The target is a glucokinase protein from Alphaproteobacteria.

Target sequence: MTDFPPIADSPLNRLLGVEIVSCDPETGHVKCTFNISEDLNNLQGIIHGGIVATMLDQLCGVALAYKREKFKTPEQVTLDLNVRFMRPVAAGPLWGIGQVERMGRTIGFVESMLYDDQDRLLAKATTSFKILS

Starting nanobody, numbered sequentially along the chain: QLQLVESGGGLVQPGGSLRLSCEASGFLVDFLLIGWYRQAPGKQRELVAYITYTGRTNYADSVKGRFTISRDNAKNTVYLQMNSLRPEDTAIYYCAKAENKNDDLVPEYWGKGTPVTVSS

Computed backbone of the complex, before any changes:
């Protein structure tokens, strides 16, 4: 693994406890960890689906940004996010993979997967991004 | 794109050992859940062992204590060390990329396989 910069600081990234732990710059694949508070539970005591979707979108965005080497302000916006919820997500430590499927000049196609601490697949997403510059 | 290439199969006497290799390309191997499967003639493929993205391992009951799965990230390769081989281990061995869904492994991509024959 080569060294890579940490994820840009932001209130959302602090709320999710997100950290990048490995990156393959040739493929645009990243691994990130999350530390999600019980404060983000829904009424059933599992992480709210919108927060799960946020984590998956973040994984996709990080993957594309790191492949583009745009670490501070990536200048990319989500065009769509298609999420498949496969298993309830509990608060606490989680991790995920973001992977760039294809990157053109103005559009990036990315997918992400979210896992628990036993490496079970919890949710996955596909996303396309408009690349602004 | 992902490619998985198995090697290391062959003919071995009962009680012998072989080490199978599964070399990945197109992905770093620690971004994959890799399983070894085997298929004896006339039988369905069965899971033998797997190693997860974080290095957790799991083994079929029939091979526990005899087989060891491992990963070398520098060589982008997953190994299956097979010791104390028995004629019942005779099969074509396949490396597969899989996902753990609902406590079942779901293979998504297969290598071509490497044959292993255990006979006296």
């Amino acid at each position: 693994m080569t060294d890579f910069p940490p994820i840009a600081d932001s209130p959302l990234n602090r709320l999710l406890g997100v950290e990048i732990v490995s990156c393959d710059p040739e493929t645009g694949h990243v691994k990130c960890t999350f530390n999600i508070s019980e404060d983000l539970n829904n009424l059933q005591g599992i992480i709210h689906g919108g927060i799960v979707a946020t984590m998956l979108d973040q994984l996709c965005g990080v993957a594309l940004a790191y492949k583009r080497e745009k670490f501070k302000t990536p200048e990319q916006v989500t065009l769509d996010l298609n999420v498949r919820f496969m298993r309830p997500v509990a608060a606490g430590p989680l991790w995920g993979i973001g992977q760039v499927e294809r990157m053109g000049r103005t559009i990036g196609f990315v997918e992400s997967m979210l896992y628990d601490d036993q490496d079970r697949l919890l949710a996955k997403a596909t996303t396309s991004f408009k690349i602004l510059s | 794109q992902l490619q998985l290439v198995e090697s290391g199969g062959g003919l071995v006497q009962p009680g012998g050992s072989l080490r199978l290799s599964c070399e990945a390309s197109g992905f770093l191997v620690d971004f994959l859940l890799i399983g070894w499967y085997r298929q004896a003639p006339g039988k369905q493929r069965e899971l033998v062992a797997y190693i997860t993205y974080t290095g957790r391992t799991n083994y079929a009951d029939s091979v526990k204590g005899r087989f060891t799965i491992s990963r070398d990230n520098a060589k982008n390769t997953v190994y299956l060390q097979m010791n104390s081989l028995r004629p019942e281990d005779t099969a074509i061995y396949y490396c597969a990329k899989a996902e753990n869904k609902n406590d079942d492994l779901v293979p998504e991509y297969w290598g071509k396989g490497t044959p292993v024959t255990v006979s006296s």

All structures and binding effects here are computed predictions, not measurements.

## Variant 1: L28F

The binder's Leu28, in CDR1, rests against target Asp24. Suppose L28F were present: would the nanobody be predicted to bind more poorly?

Yes, far more poorly, so the starting design remains the current lead. Phe28 cannot be placed reliably; its ring may be too bulky here.

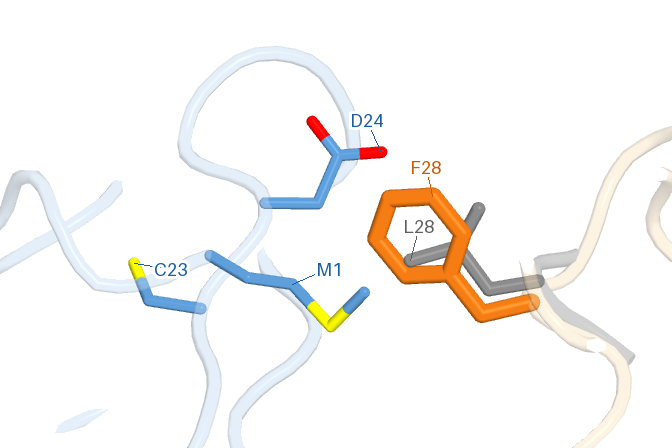
L28F near target Met1, Cys23 and Asp24, with the old side chain gray, the new one orange and target residues blue. Each close-up shows one of several predicted models, with close polar atoms joined by dashes; only those that persist from model to model count as bonds in the text.

## Variant 2: D30N

Asp30 in CDR1 holds target Lys31 through a salt bridge and a backbone hydrogen bond. What impact does D30N have?

Predicted binding strength decreases. Asn30's contacts are uncertain, but a neutral amide cannot form a salt bridge, which may explain the loss.

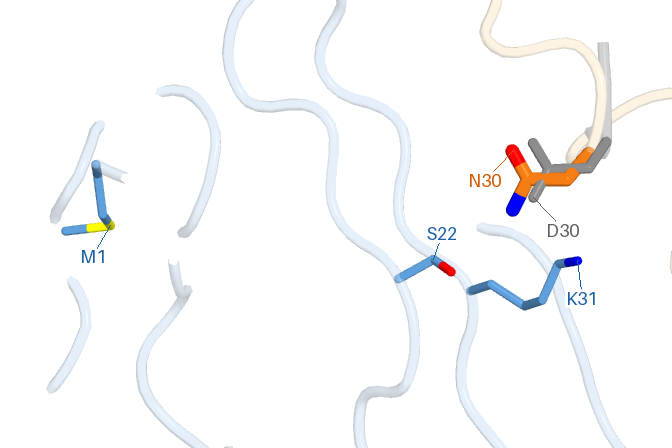
D30N with target Met1, Ser22 and Lys31.

## Variant 3: D103I

Asp103 in CDR3 forms a salt bridge with target Arg87. What is the outcome of D103I?

A reduction in predicted binding. Ile103 has no clear placement, and a hydrocarbon side chain is probably a poor substitute for a charged partner.

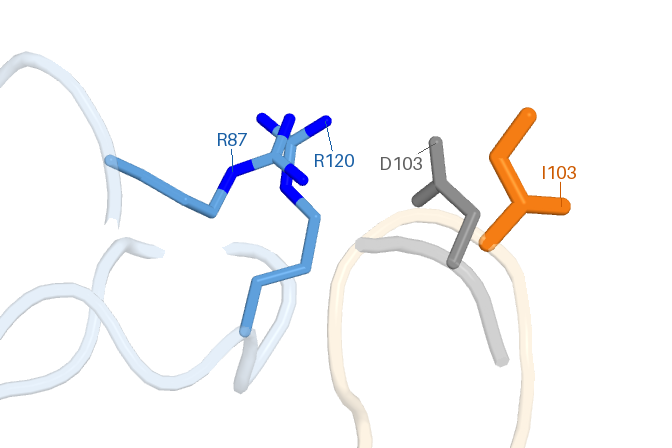
D103I with target Arg87 and Arg120.

## Variant 4: R56Y

Arg56 in CDR2 hydrogen-bonds to the backbone of target Asp117 and leans on target Gln118. In what direction, if any, would R56Y move predicted binding?

Sharply downward. Tyr56's position is unresolved. A rigid ring probably cannot reach along this target loop as flexible arginine does.

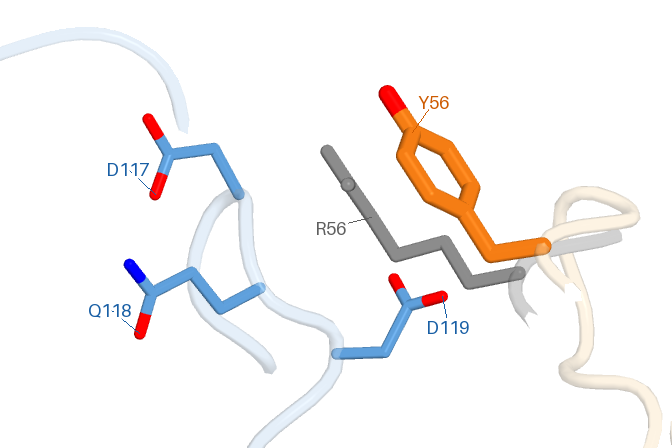
R56Y with target Asp117, Gln118 and Asp119.

## Variant 5: T52S

Thr52 in CDR2 sits against target Asp119 and hydrogen-bonds to it. Does the T52S variant retain less predicted affinity than the current lead?

Yes, it retains less. Ser52's contacts are unclear. Serine keeps the hydroxyl, so threonine's methyl may supply packing or help orient the bond.

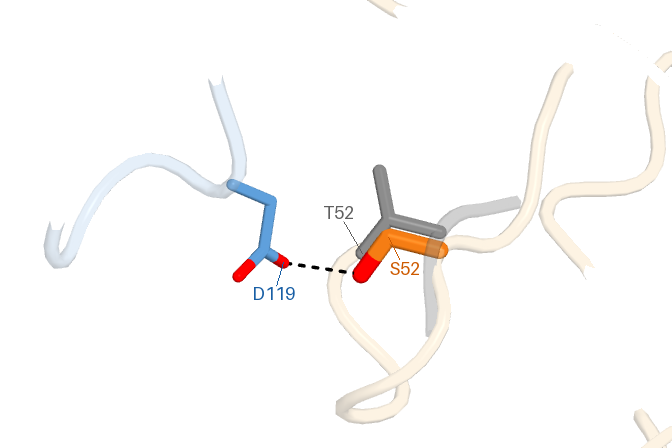
T52S with target Asp119.

## Variant 6: D103E

The binder's Asp103 still pairs with target Arg87. If D103E were made, would binding suffer?

Yes, it is predicted to suffer. Glu103 cannot be located confidently. Since the charge is preserved, aspartate's shorter reach may matter in this version of the loop.

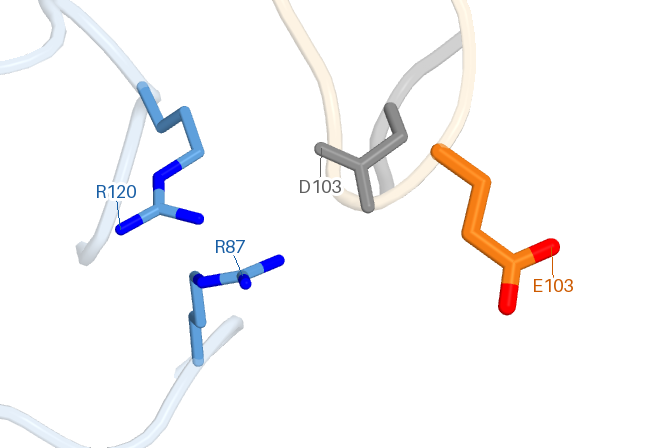
D103E with target Arg87 and Arg120.

## Variant 7: N102G

Asn102 in CDR3 only grazes target Met86 and Arg87. Suppose N102G were present: would this be a poorer binder?

No, it is predicted to be a better one, and it becomes the current lead. Gly102 brushes target Arg87 and Arg120, and binder Lys101 gains a backbone hydrogen bond to that Arg87. Binder Asp103 loses its salt bridge, and binder Arg56 its contact with target Gln118. Glycine's flexibility may let the loop settle more comfortably.

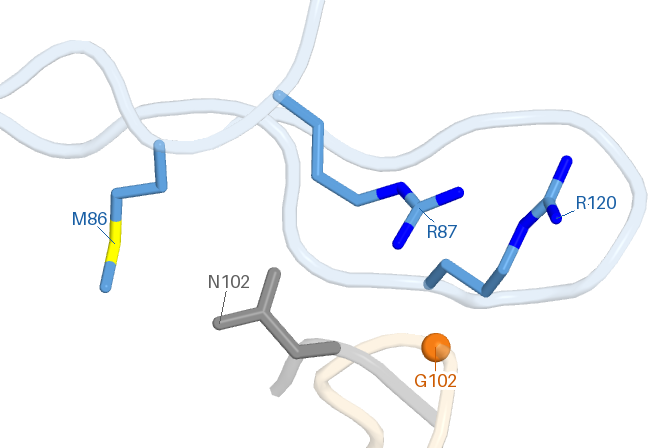
N102G with target Met86, Arg87 and Arg120.

## Variant 8: R56Y alongside Gly102

With N102G carried forward, binder Arg56 still bonds to the backbone of target Asp117. How does R56Y affect binding now?

Predicted strength decreases greatly. Tyr56 again lacks a dependable placement, and losing arginine's hydrogen bond may contribute both times.

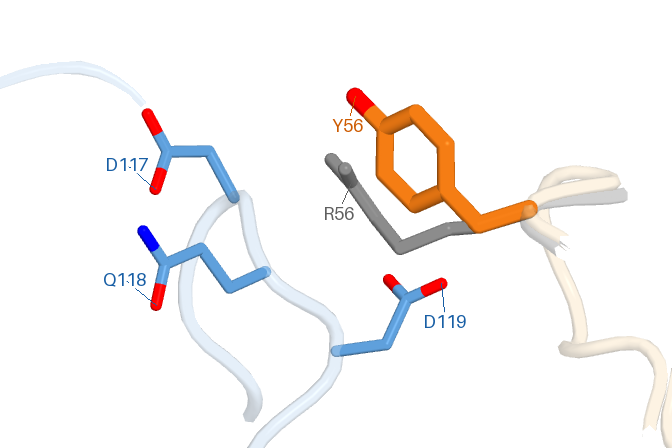
R56Y beside target Asp117, Gln118 and Asp119.

## Variant 9: T57I

Thr57 in CDR2 has no consistent contact with the target. What comes of T57I?

An improvement in predicted binding, so the edit joins the current lead. Ile57 makes no lasting contact either, but its neighbor Arg56 again meets target Gln118. The benefit may be indirect, through the shape of CDR2.

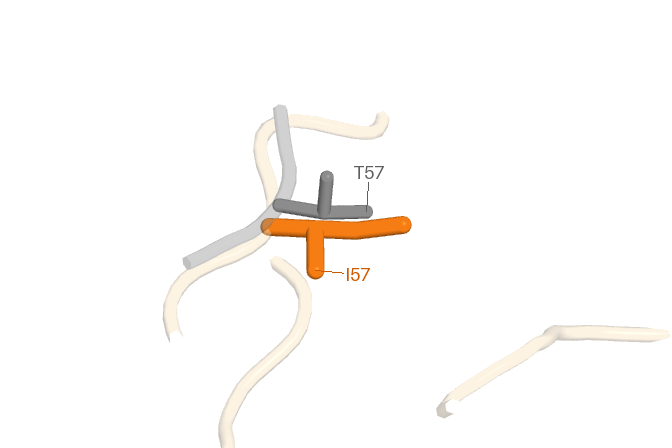
T57I, with no target residue close enough to draw.

## Variant 10: N100K

Asn100 in CDR3 lies against target Arg120 and bonds backbone to backbone with target Leu121. Which way, if any, would N100K move predicted binding?

Steeply downward. Lys100 keeps both contacts, touches target Asp119 and hydrogen-bonds to the backbone of target Gln118. These contacts do not explain the drop, though a positive charge beside target Arg120 might.

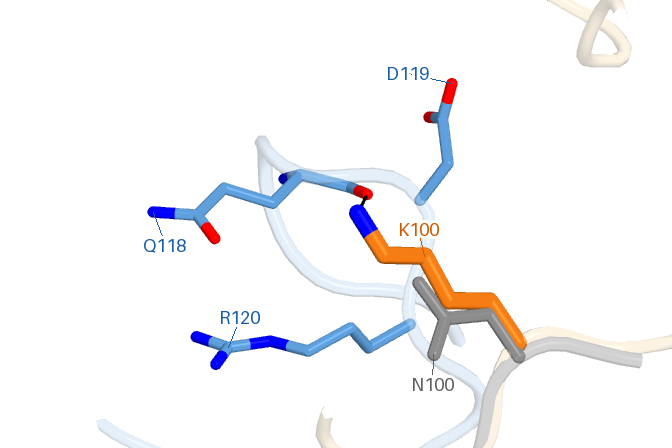
N100K with target Gln118, Asp119 and Arg120.

## Variant 11: L28I

The binder's Leu28 touches target Asp24. Does the L28I variant keep less predicted affinity than the current lead?

Yes, it keeps less. Ile28 touches the same residue, so the contacts offer no explanation. Together with L28F, this suggests that leucine's particular shape matters.

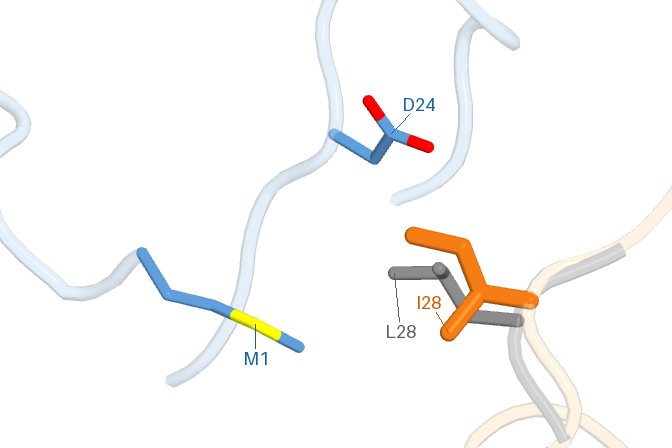
L28I with target Met1 and Asp24.

## Variant 12: N100L

The binder's Asn100 still contacts target Arg120 and the backbone of target Leu121. If N100L were made, would binding suffer?

No, it is predicted to improve, and the current lead takes on this edit. Leu100 preserves both contacts and adds packing against target Asp119. Lysine reaches that residue too, so leucine's advantage may be filling the space without a charge.

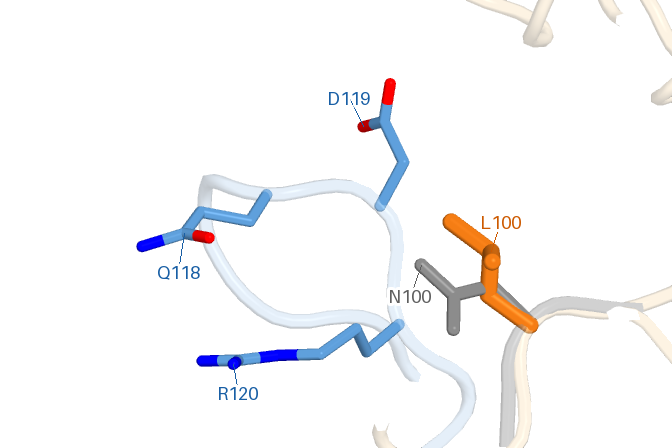
N100L with target Gln118, Asp119 and Arg120.

## Variant 13: F31P

Phe31 in CDR1 spreads across Ser22, His29, Val30, Lys31 and Ile97 on the target's strands. With F31P present, would the nanobody be a poorer binder?

Yes, a much poorer one in the prediction. Where Pro31 sits is uncertain. Proline probably cannot cover the same surface and may distort the loop.

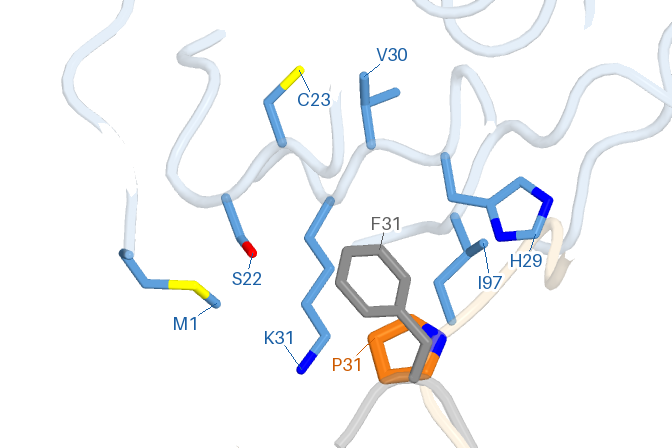
F31P laid onto the earlier design's pose, with target residues including Ser22, His29, Val30, Lys31 and Ile97.

## Variant 14: G102K

The binder's Gly102 makes glancing contact with target Arg87 and Arg120. What is the impact of G102K?

Computed binding strength decreases. Lys102 only skims target Arg87. Like asparagine, it may restrict the loop, and the nearby arginines may also repel its charge.

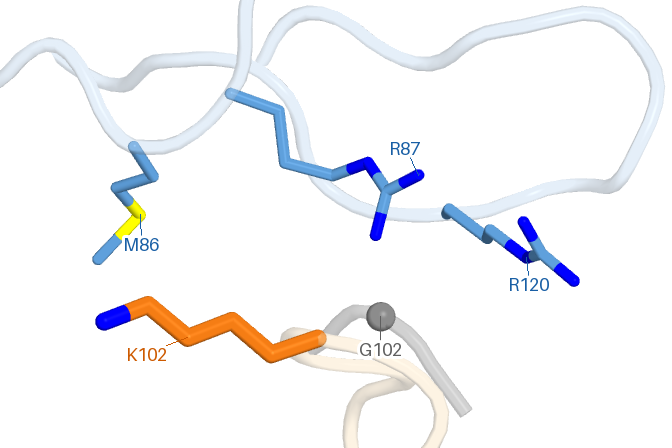
G102K with target Met86, Arg87 and Arg120.

## Variant 15: F27H

Phe27 in CDR1 nestles against target His29 and Gln99. What is the binding outcome of F27H?

A large predicted reduction. His27 has no trustworthy placement. Its smaller, more polar ring probably covers this patch less well.

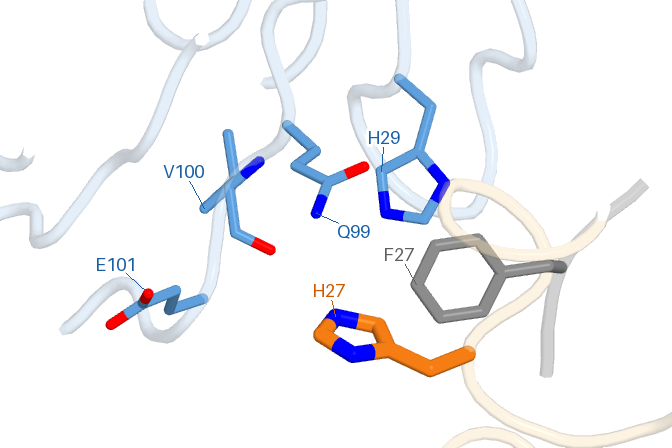
F27H laid onto the earlier design's pose, with target His29, Gln99, Val100 and Glu101.

## Variant 16: Y53I

Tyr53 in CDR2 contacts the target's Trp95, Ile97, Tyr115 and Asp119, with a hydrogen bond to that Tyr115 and a backbone one to target Lys31. Where, if anywhere, would Y53I move predicted binding?

Far downward. Ile53 keeps the backbone bond but touches only target Lys31 and Ile97. Binder Glu99 loses hold of target Tyr115 and Leu121, and binder Arg71 ends up near the like-charged target Lys31. New hydrogen bonds from binder Asp30 and Arg56 to target Ser22 and Gln118, respectively, apparently cannot compensate.

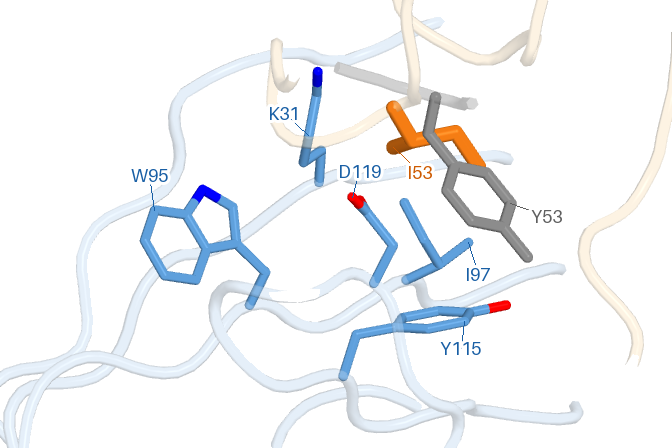
Y53I with target Lys31, Trp95, Ile97, Tyr115 and Asp119.

## Variant 17: T52N

The binder's Thr52 still touches and hydrogen-bonds to target Asp119. If T52N were made, would binding suffer?

Yes, it is predicted to suffer badly. Asn52's contacts cannot be assigned with confidence. As serine also falls short, the site seems to need both threonine's hydroxyl and its compact branch.

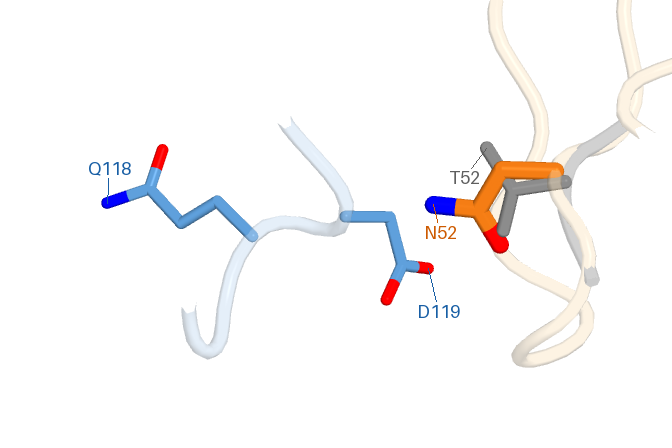
T52N laid onto the earlier design's pose, with target Gln118 and Asp119.

## What the predictions favor

The best design overall carries T57I, N100L and N102G. It is predicted to bind far better than the start, with moderate confidence in its modelled interface.

Final sequence: QLQLVESGGGLVQPGGSLRLSCEASGFLVDFLLIGWYRQAPGKQRELVAYITYTGRINYADSVKGRFTISRDNAKNTVYLQMNSLRPEDTAIYYCAKAELKGDDLVPEYWGKGTPVTVSS

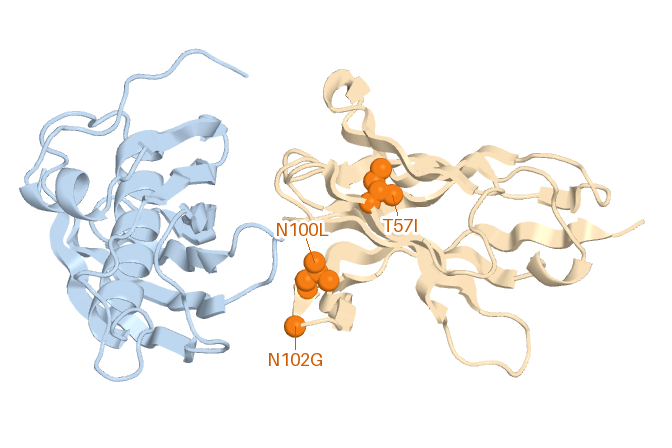
The final complex, with the target pale blue, the binder pale orange and side chains that differ from the start as orange spheres.

Against the target's strands, the predictions favor aromatic rings at binder Phe27, Phe31 and Tyr53, supported by Leu28 and an acidic Asp30. Binder Tyr53 and Glu99 both hydrogen-bond to target Tyr115. Along the target's Asp117 to Asp119 loop, the binder does best with Thr52 and Arg56, with Ile57 apparently helping indirectly. Binder Thr54 also bonds to this loop, though neither it nor Glu99 is varied.

In CDR3, the predictions favor uncharged leucine at 100 and flexible glycine at 102. Aspartate beats isoleucine and glutamate at 103, although that comparison predates the loss of its salt bridge.

They argue against lysine at binder positions 100 and 102, near the target's arginines, against tyrosine at 56, and against shrinking the aromatic side chains. Even conservative edits such as T52S and L28I cost predicted binding.